A minibinder for a bacterial Suppressor of fused domain protein

The starting design was a 63-residue helical minibinder that laid its third helix, the preceding loop and part of its second helix against a Suppressor of fused domain protein from a Gammaproteobacteria bacterium. All structures and binding changes described here were computed, not measured.

Target sequence: MKFSKFETGLYLYIANTFGTDANLQSHEYSDGYRSGNVLIGDKSDPIQVIFSFPQKSDDCYLMITDGDPEELAKEVAALQEYNENNTHLCKDHTVPTENRYLNNAGWYSYLITSPRISYSDFSPLHKIGDREIRFHLALPLTQQEREIKMNNGINSLIEQFAAKNRDTISFNQPHNKAKQAWTR

Starting binder: MTREELKARIREITKGSLSEEELEEVTSVLEEFAKNGNPDALPDEVSEERVMMLIKIAVELLN

A model of the two together, with the target as the first chain:
Amino acid sequence: MKFSKFETGLYLYIANTFGTDANLQSHEYSDGYRSGNVLIGDKSDPIQVIFSFPQKSDDCYLMITDGDPEELAKEVAALQEYNENNTHLCKDHTVPTENRYLNNAGWYSYLITSPRISYSDFSPLHKIGDREIRFHLALPLTQQEREIKMNNGINSLIEQFAAKNRDTISFNQPHNKAKQAWTR
Amino acid sequence: MTREELKARIREITKGSLSEEELEEVTSVLEEFAKNGNPDALPDEVSEERVMMLIKIAVELLN
């Protein structure tokens, strides 16, 4: 598998920005769309930054999660493919998922939103080579959360996230489990 | 850090596995990336193995 100069630069930027103990993987779908991941946090409580490699657009989609990167990397690459070949995915869009790994954990769609990361010098708009890349967070939503957004609008959903102090990292939402917080 | 210091650190991280020519190339890529975020010294195509090596070096140098 070969990487372009741009793809290498994007990977280096993500690894430098988020990775303190990188555990690197790359994935390729049948249509050539790719994703990568970087381990952040510590090995006893691993958190992954999973990101897409744009082919045509200047958008990169991220997940920040403790879920299985083998399963979720496919979804992140699929979001990039959808963005480039179907409909541009911007802030406040929702995208359904029928992936069983997600559905079994209670997730049925993604909210596309702006990443808010307080840990590092991350900027959601960053120049890599000649390209200025906009980073988007893909946040899994429950069916109830999607319904709130669709029926009552994005502001109602954000208010509920704030009121419930919604955990944005845990893939399995176990009770009373503490996670190192990234800005939600 | 001087270029010589960077080369010495890269040589240490890679445990002497790079030829002198490879070491110069890797050093130049990482120097340029640190300055402006664009690895202009990279070839137009990079093998996955080379990408993973560059990332490991970058993480160890910058952390």

Binder V51, M52, I55, V59 and L62 ran along the target's N-terminal helix and its surroundings, while binder F33 reached the same helix at L12 and Y13. The binder's loop followed the first residues of the target, with V46 and nearby E48 pairing their backbones with those of target F3 and M1.

The first round made A58S in the binder's third helix, where the alanine only grazed target L12. The mutation greatly boosted predicted affinity and became the current lead. The serine formed a hydrogen bond with target N16, so the gain probably came from giving that amide a polar partner while adding little bulk.

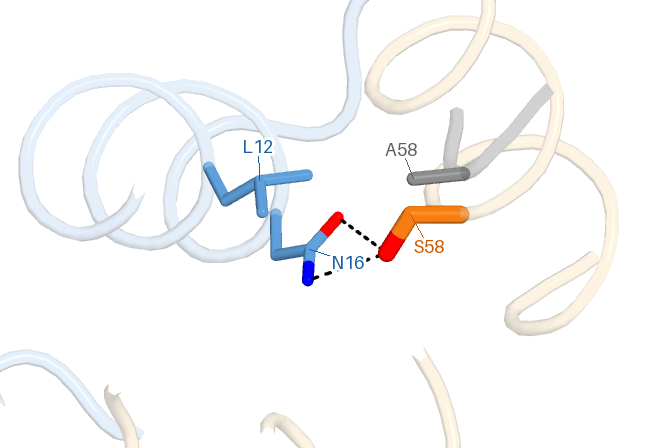
A58S beside target L12 and N16, with the old side chain gray, the new one orange and target residues blue. Each close-up shows one of several predicted models, with close polar atoms joined by dashes; the text goes by what most predictions agree on, which may be fewer bonds.

Next came L42H, at a loop leucine that rested against target T8. It was predicted to weaken binding, and the leucine stayed. The histidine found no consistent contact and the binder sat differently, suggesting that a polar ring could not hold the loop as the aliphatic side chain had.

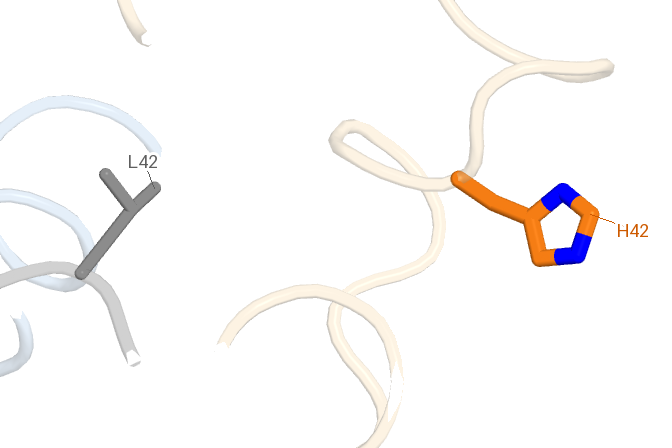
L42H, with the previous binder superimposed on the new pose.

P39F replaced a loop proline that lay at the edge of contact with target K5, G9 and L12. The modelled interaction benefited, and the change joined S58 in the current lead. The phenylalanine packed against target K5, F6, G9, I128 and G129. Glycines leave backbone exposed, which plausibly gave a flat ring somewhere to lie. Nearby packing also shifted, with binder F33 trading target Y13 for N16.

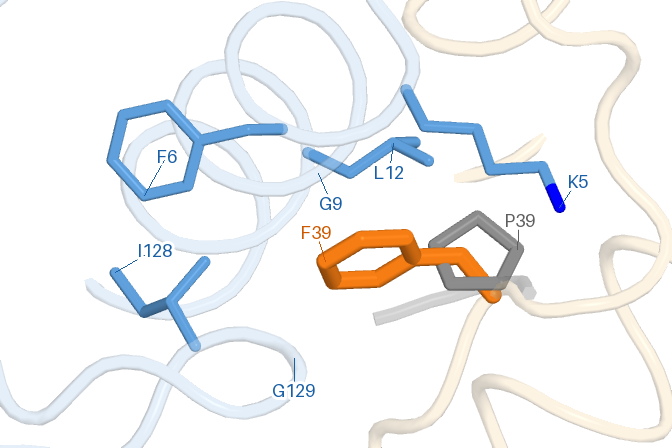
P39F among target K5, F6, G9, L12, I128 and G129.

The following round tried V46L, at the loop valine whose backbone was hydrogen-bonded to that of target F3. With leucine in the binder, predicted affinity fell sharply, and the change was dropped. The backbone pairing disappeared, with no lasting contact in its place. Valine's beta branching favors an extended chain, and it may have been holding the backbone in position to pair.

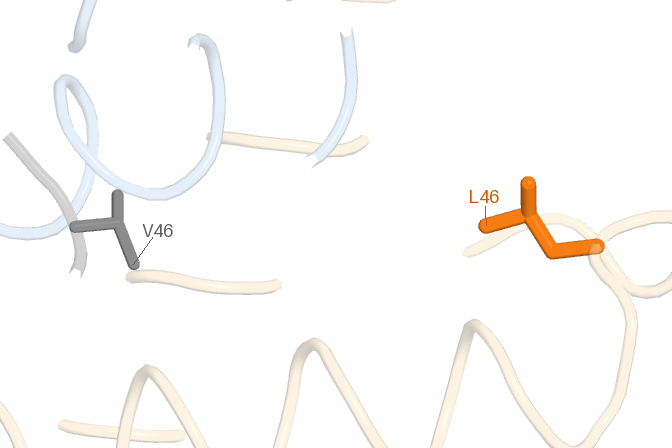
V46L, with the earlier binder overlaid on the new pose.

D40Q altered a loop aspartate that used its backbone to hydrogen-bond to target K5. This variant was predicted to bind more tightly, so the current lead now carried A58S, P39F and D40Q. The glutamine itself only brushed K5. Elsewhere, binder N36 gained hydrogen bonds to target H126 and K127, binder F33 recovered target Y13, and binder F39 let go of target I128. The benefit therefore seemed indirect, perhaps a resettling of the loop against the target strand bearing H126 and K127.

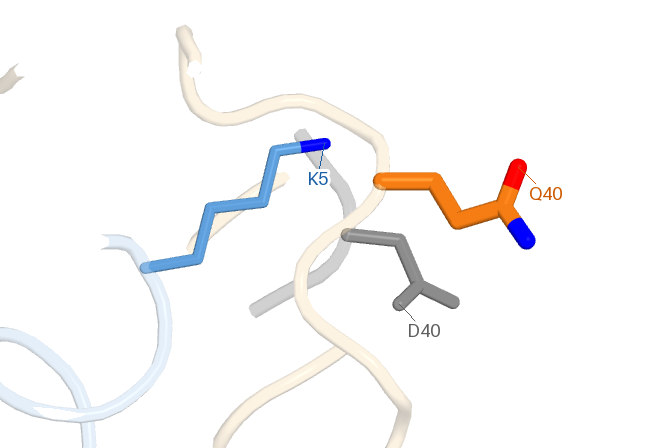
D40Q next to target K5.

F39P then restored the original proline, removing a ring that now lay on target G9 and G129. The model gave a much weaker interface, and phenylalanine was retained. The proline scarcely reached target K5 and G9, and binder N36 and N38 lost their hydrogen bonds to the target strand. New contacts at binder N38, Q40 and E45 apparently could not compensate, supporting the value of the ring in this background too.

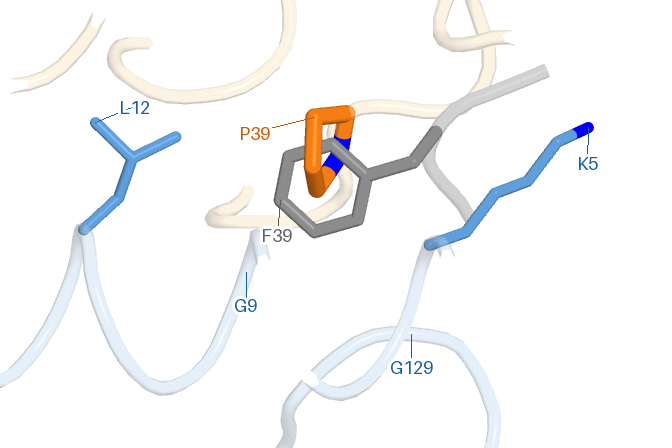
F39P with target K5, G9, L12 and G129.

E48K reversed a charge early in the third helix, where the glutamate paired backbones with target M1, leaned on F3 and hydrogen-bonded to S26. The mutation compromised predicted affinity and was not kept. Lysine preserved the M1 and F3 contacts and reached target L24, bonding to its backbone, but gave up S26. The bonds from binder N36 and N38 to the target strand also went, while binder F39 spread onto target K5, F6 and I128. Either the local or the distant loss could have been responsible.

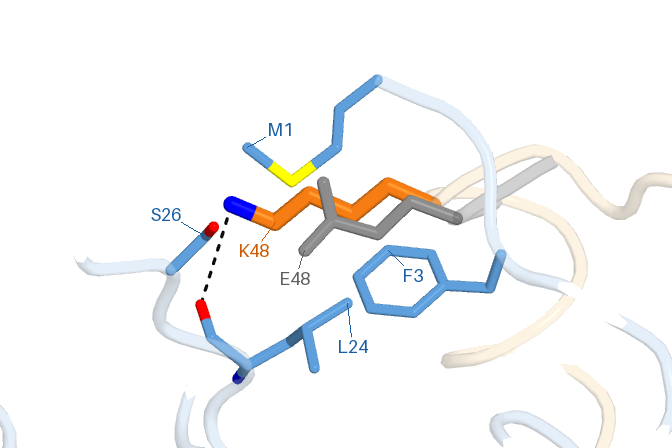
E48K alongside target M1, F3, L24 and S26.

In the second helix, F33H changed a phenylalanine that covered target L12, Y13 and N16. The calculation predicted far weaker binding, leaving the current lead in place. Histidine still met L12 and Y13 but no longer N16, and the binder's loop lost its bonds to target K127. A smaller, more polar ring was probably a poor cover for this largely hydrophobic patch.

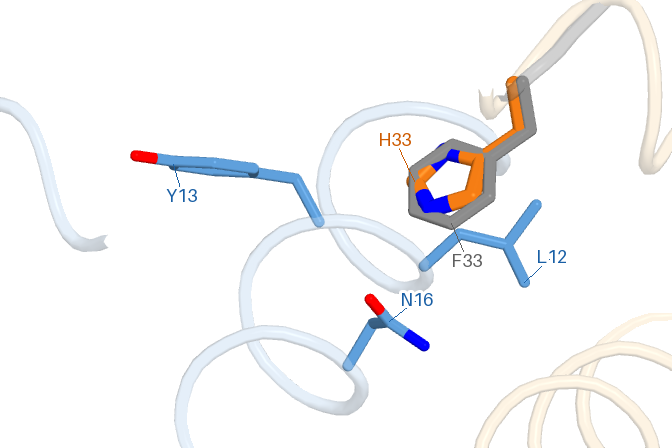
F33H facing target L12, Y13 and N16.

D44I removed the loop aspartate that formed a salt bridge with target K5. The computed interaction suffered badly, and the aspartate stayed. Isoleucine only skimmed target F3, S4 and K5, and the hydrogen bonds to the target strand were lost. The simplest reading was that the lysine needed a charged partner, which a hydrocarbon could not supply.

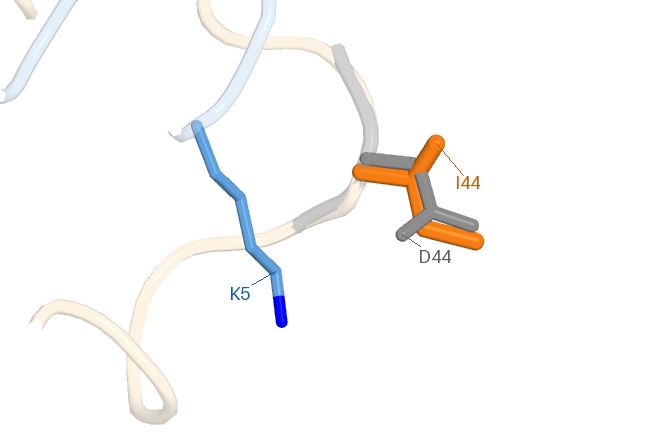
D44I beside target K5.

V46S returned to the valine that paired backbones with target F3. With serine there, expected affinity dropped steeply, and the change was discarded. The residue had no stable contact with the target, and the binder adopted another pose. Since both a larger nonpolar residue and a smaller polar one had lost the pairing, valine's particular shape seemed to matter, even though its hydrogen bonding used only the main chain.

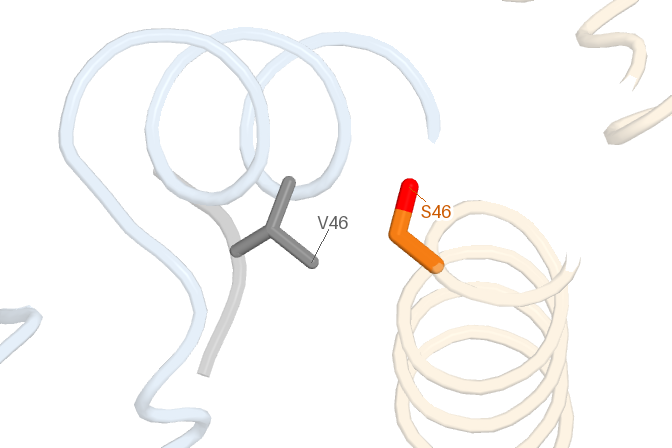
V46S, with the old binder aligned to the new pose.

At the binder's C terminus, N63L replaced an asparagine that had initially bonded to the backbone of target G19 but by now barely reached it. The variant was predicted to bind more loosely and was set aside. Leucine made no persistent contact, and the distant bonds to the target strand disappeared. So faint a local contact did little to explain the result.

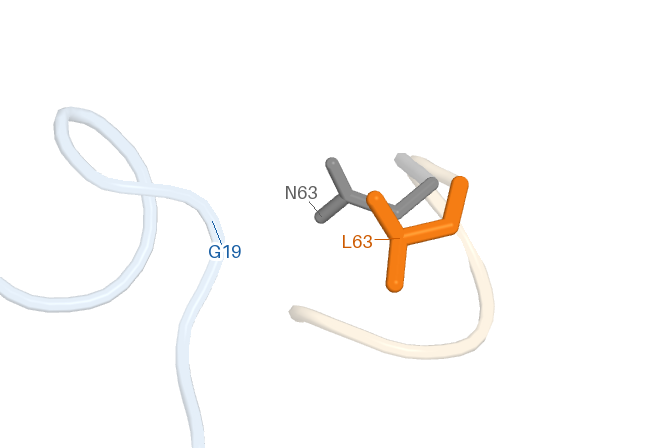
N63L near target G19.

F33M put a flexible chain in place of the ring lying across target L12, Y13 and N16. The modelled interface weakened greatly, so phenylalanine remained. Methionine held only L12, and the bonds to the target strand were lost, although binder F39 packed more widely. Hydrophobicity alone was evidently insufficient here, and the breadth of the ring probably mattered as well.

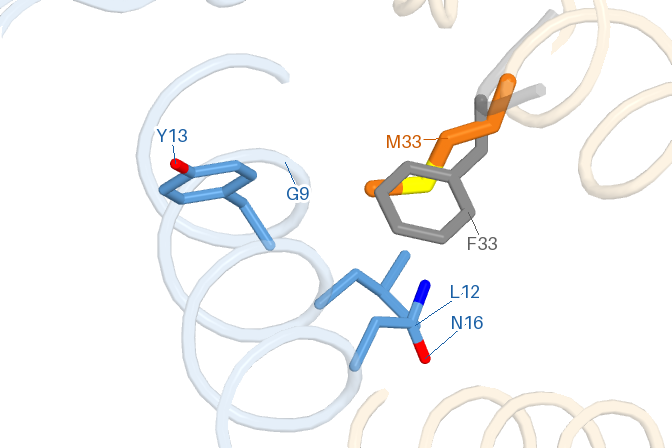
F33M with target G9, L12, Y13 and N16.

M52E introduced a charge into the third helix, where methionine nestled against target Y11 and L24. The mutation severely compromised predicted affinity and was not carried forward. Glutamate settled on no target residue, and the pose changed. Stripping water from a carboxylate to place it against an aromatic ring and a leucine is costly, which likely disfavored the original arrangement.

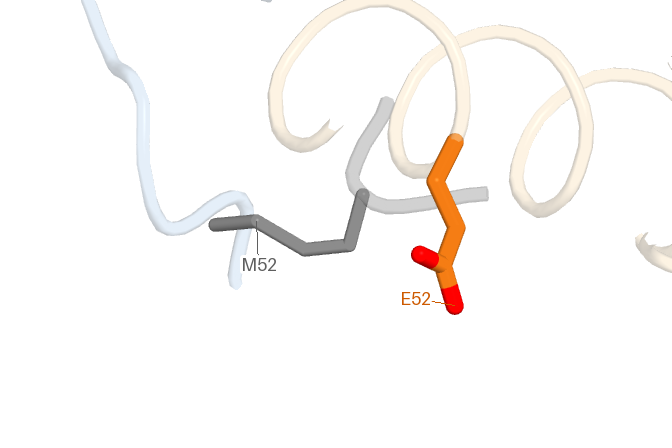
M52E, with the previous binder laid over the new pose.

F33Y added a hydroxyl to the ring that contacted target L12, Y13 and N16. Binding was predicted to weaken, though less than with histidine or methionine, and the current lead stood. Tyrosine kept L12 and hydrogen-bonded to the backbone of Y13, but lost the packing on Y13 and N16, while the loop again released the target strand. Accommodating the hydroxyl may have drawn the ring out of its best seat.

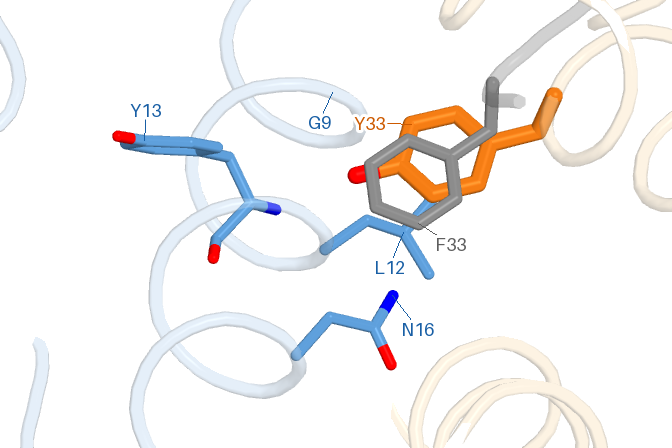
F33Y against target G9, L12, Y13 and N16.

M52Q placed a neutral amide at the methionine touching target Y11 and L24. The predicted interaction was essentially unaffected, and the current lead kept methionine. Glutamine retained L24 but not Y11, and binder V59 slipped off target A15. Because glutamine and glutamate are nearly the same shape, the comparison pointed to charge as the likely trouble with M52E.

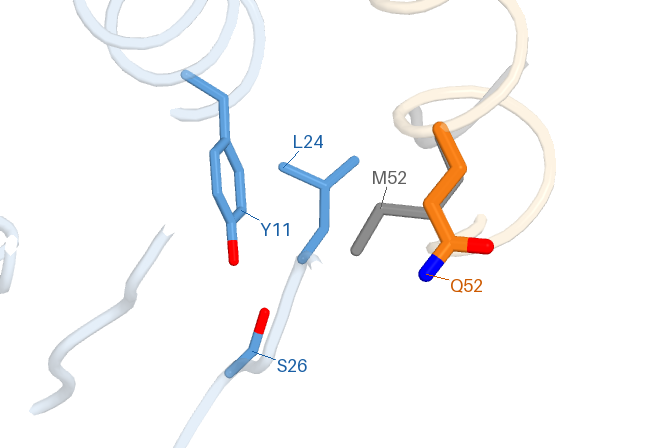
M52Q near target Y11, L24 and S26.

N38E changed a loop asparagine that hydrogen-bonded to target K127. With glutamate in its place, computed affinity fell, and the asparagine was kept. Despite the nearby lysine, no salt bridge formed, and the glutamate merely grazed target K127 and G129. Binder N36 also lost its bonds to the strand, and binder F33 lost target Y13. Side-chain length and hydrogen-bond geometry seemed to count for more here than complementary charge.

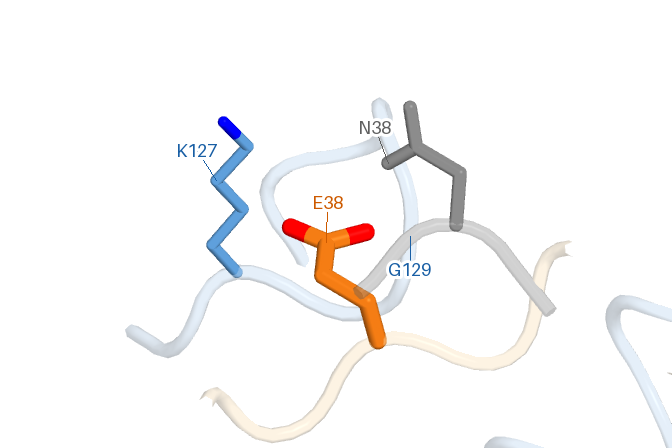
N38E by target K127 and G129, with the old binder superimposed on the new pose.

L62A shortened a leucine near the end of the third helix that lay against target N16. This variant was expected to bind more loosely and was not adopted. Alanine hardly reached N16, and the bonds to the target strand went too. The leucine may have contributed both by packing and by sheltering the hydrogen bond between binder S58 and target N16.

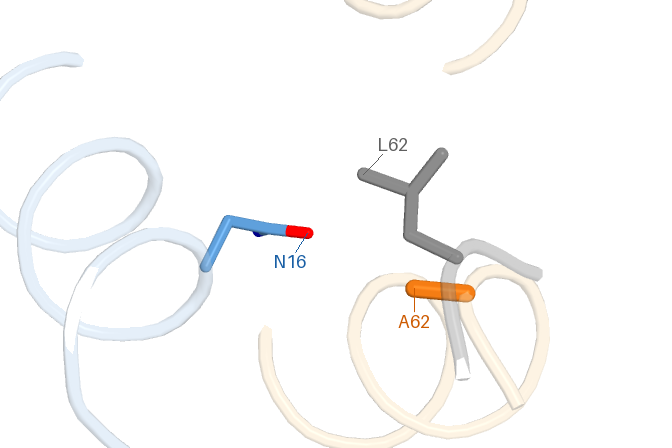
L62A beside target N16.

D44P put proline at the loop aspartate that was salt-bridged to target K5. The model indicated a weaker interface, and the current lead was unchanged. Proline made only glancing contact with target F3, S4 and K5, and the salt bridge and the bonds to the target strand were both gone. As with isoleucine, the missing charge was a likely cause. The penalty was smaller this time, possibly because binder F39 gained packing on target K5, F6 and I128.

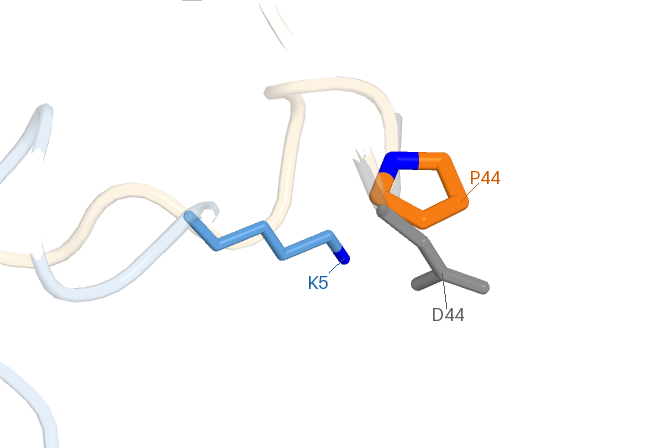
D44P next to target K5.

The best design overall was the one from round five, carrying A58S, P39F and D40Q. It was predicted to bind far better than the starting design, and its interface was modelled with confidence.

Final binder: MTREELKARIREITKGSLSEEELEEVTSVLEEFAKNGNFQALPDEVSEERVMMLIKISVELLN

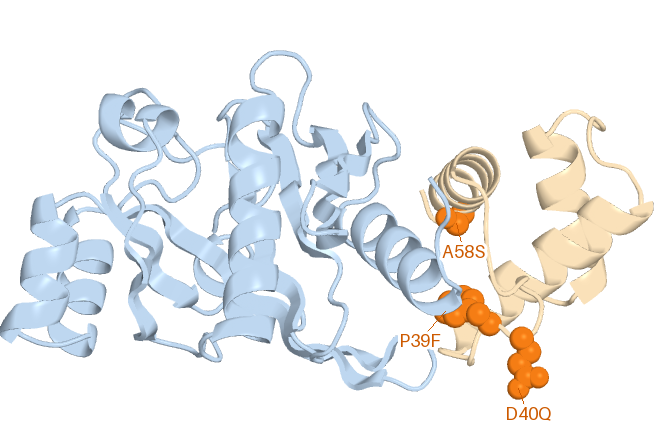
The whole final complex, with the target pale blue, the binder pale orange and the side chains changed by A58S, P39F and D40Q as orange spheres.

Taken together, the predictions favored a binder that covered the target's N-terminal helix with nonpolar side chains and met its polar groups precisely. Binder position 33 did best with phenylalanine over target L12, Y13 and N16, and position 39 preferred phenylalanine to proline over target G9 and G129. Target N16 was best served by a small hydrogen-bonding serine at binder 58 and a full-sized leucine at 62. Binder V51, I55 and V59 completed the nonpolar face, though they were never varied, and position 52 accepted methionine or neutral glutamine.

In and around the binder's loop, the predictions favored valine at 46 for backbone pairing with target F3, leucine at 42 against target T8, aspartate at 44 for target K5, glutamate at 48 for target S26, asparagine at 38 for target K127, and glutamine over aspartate at 40. The bonds from binder N36 and N38 to the target strand vanished in many less favored variants, even after distant changes, so they may have reflected good seating as much as caused it. The changes the model argued against most strongly were a negative charge at 52, a bulky hydrocarbon in place of the charge at 44, leucine or serine at 46, and loss of the six-membered ring at 33 or 39.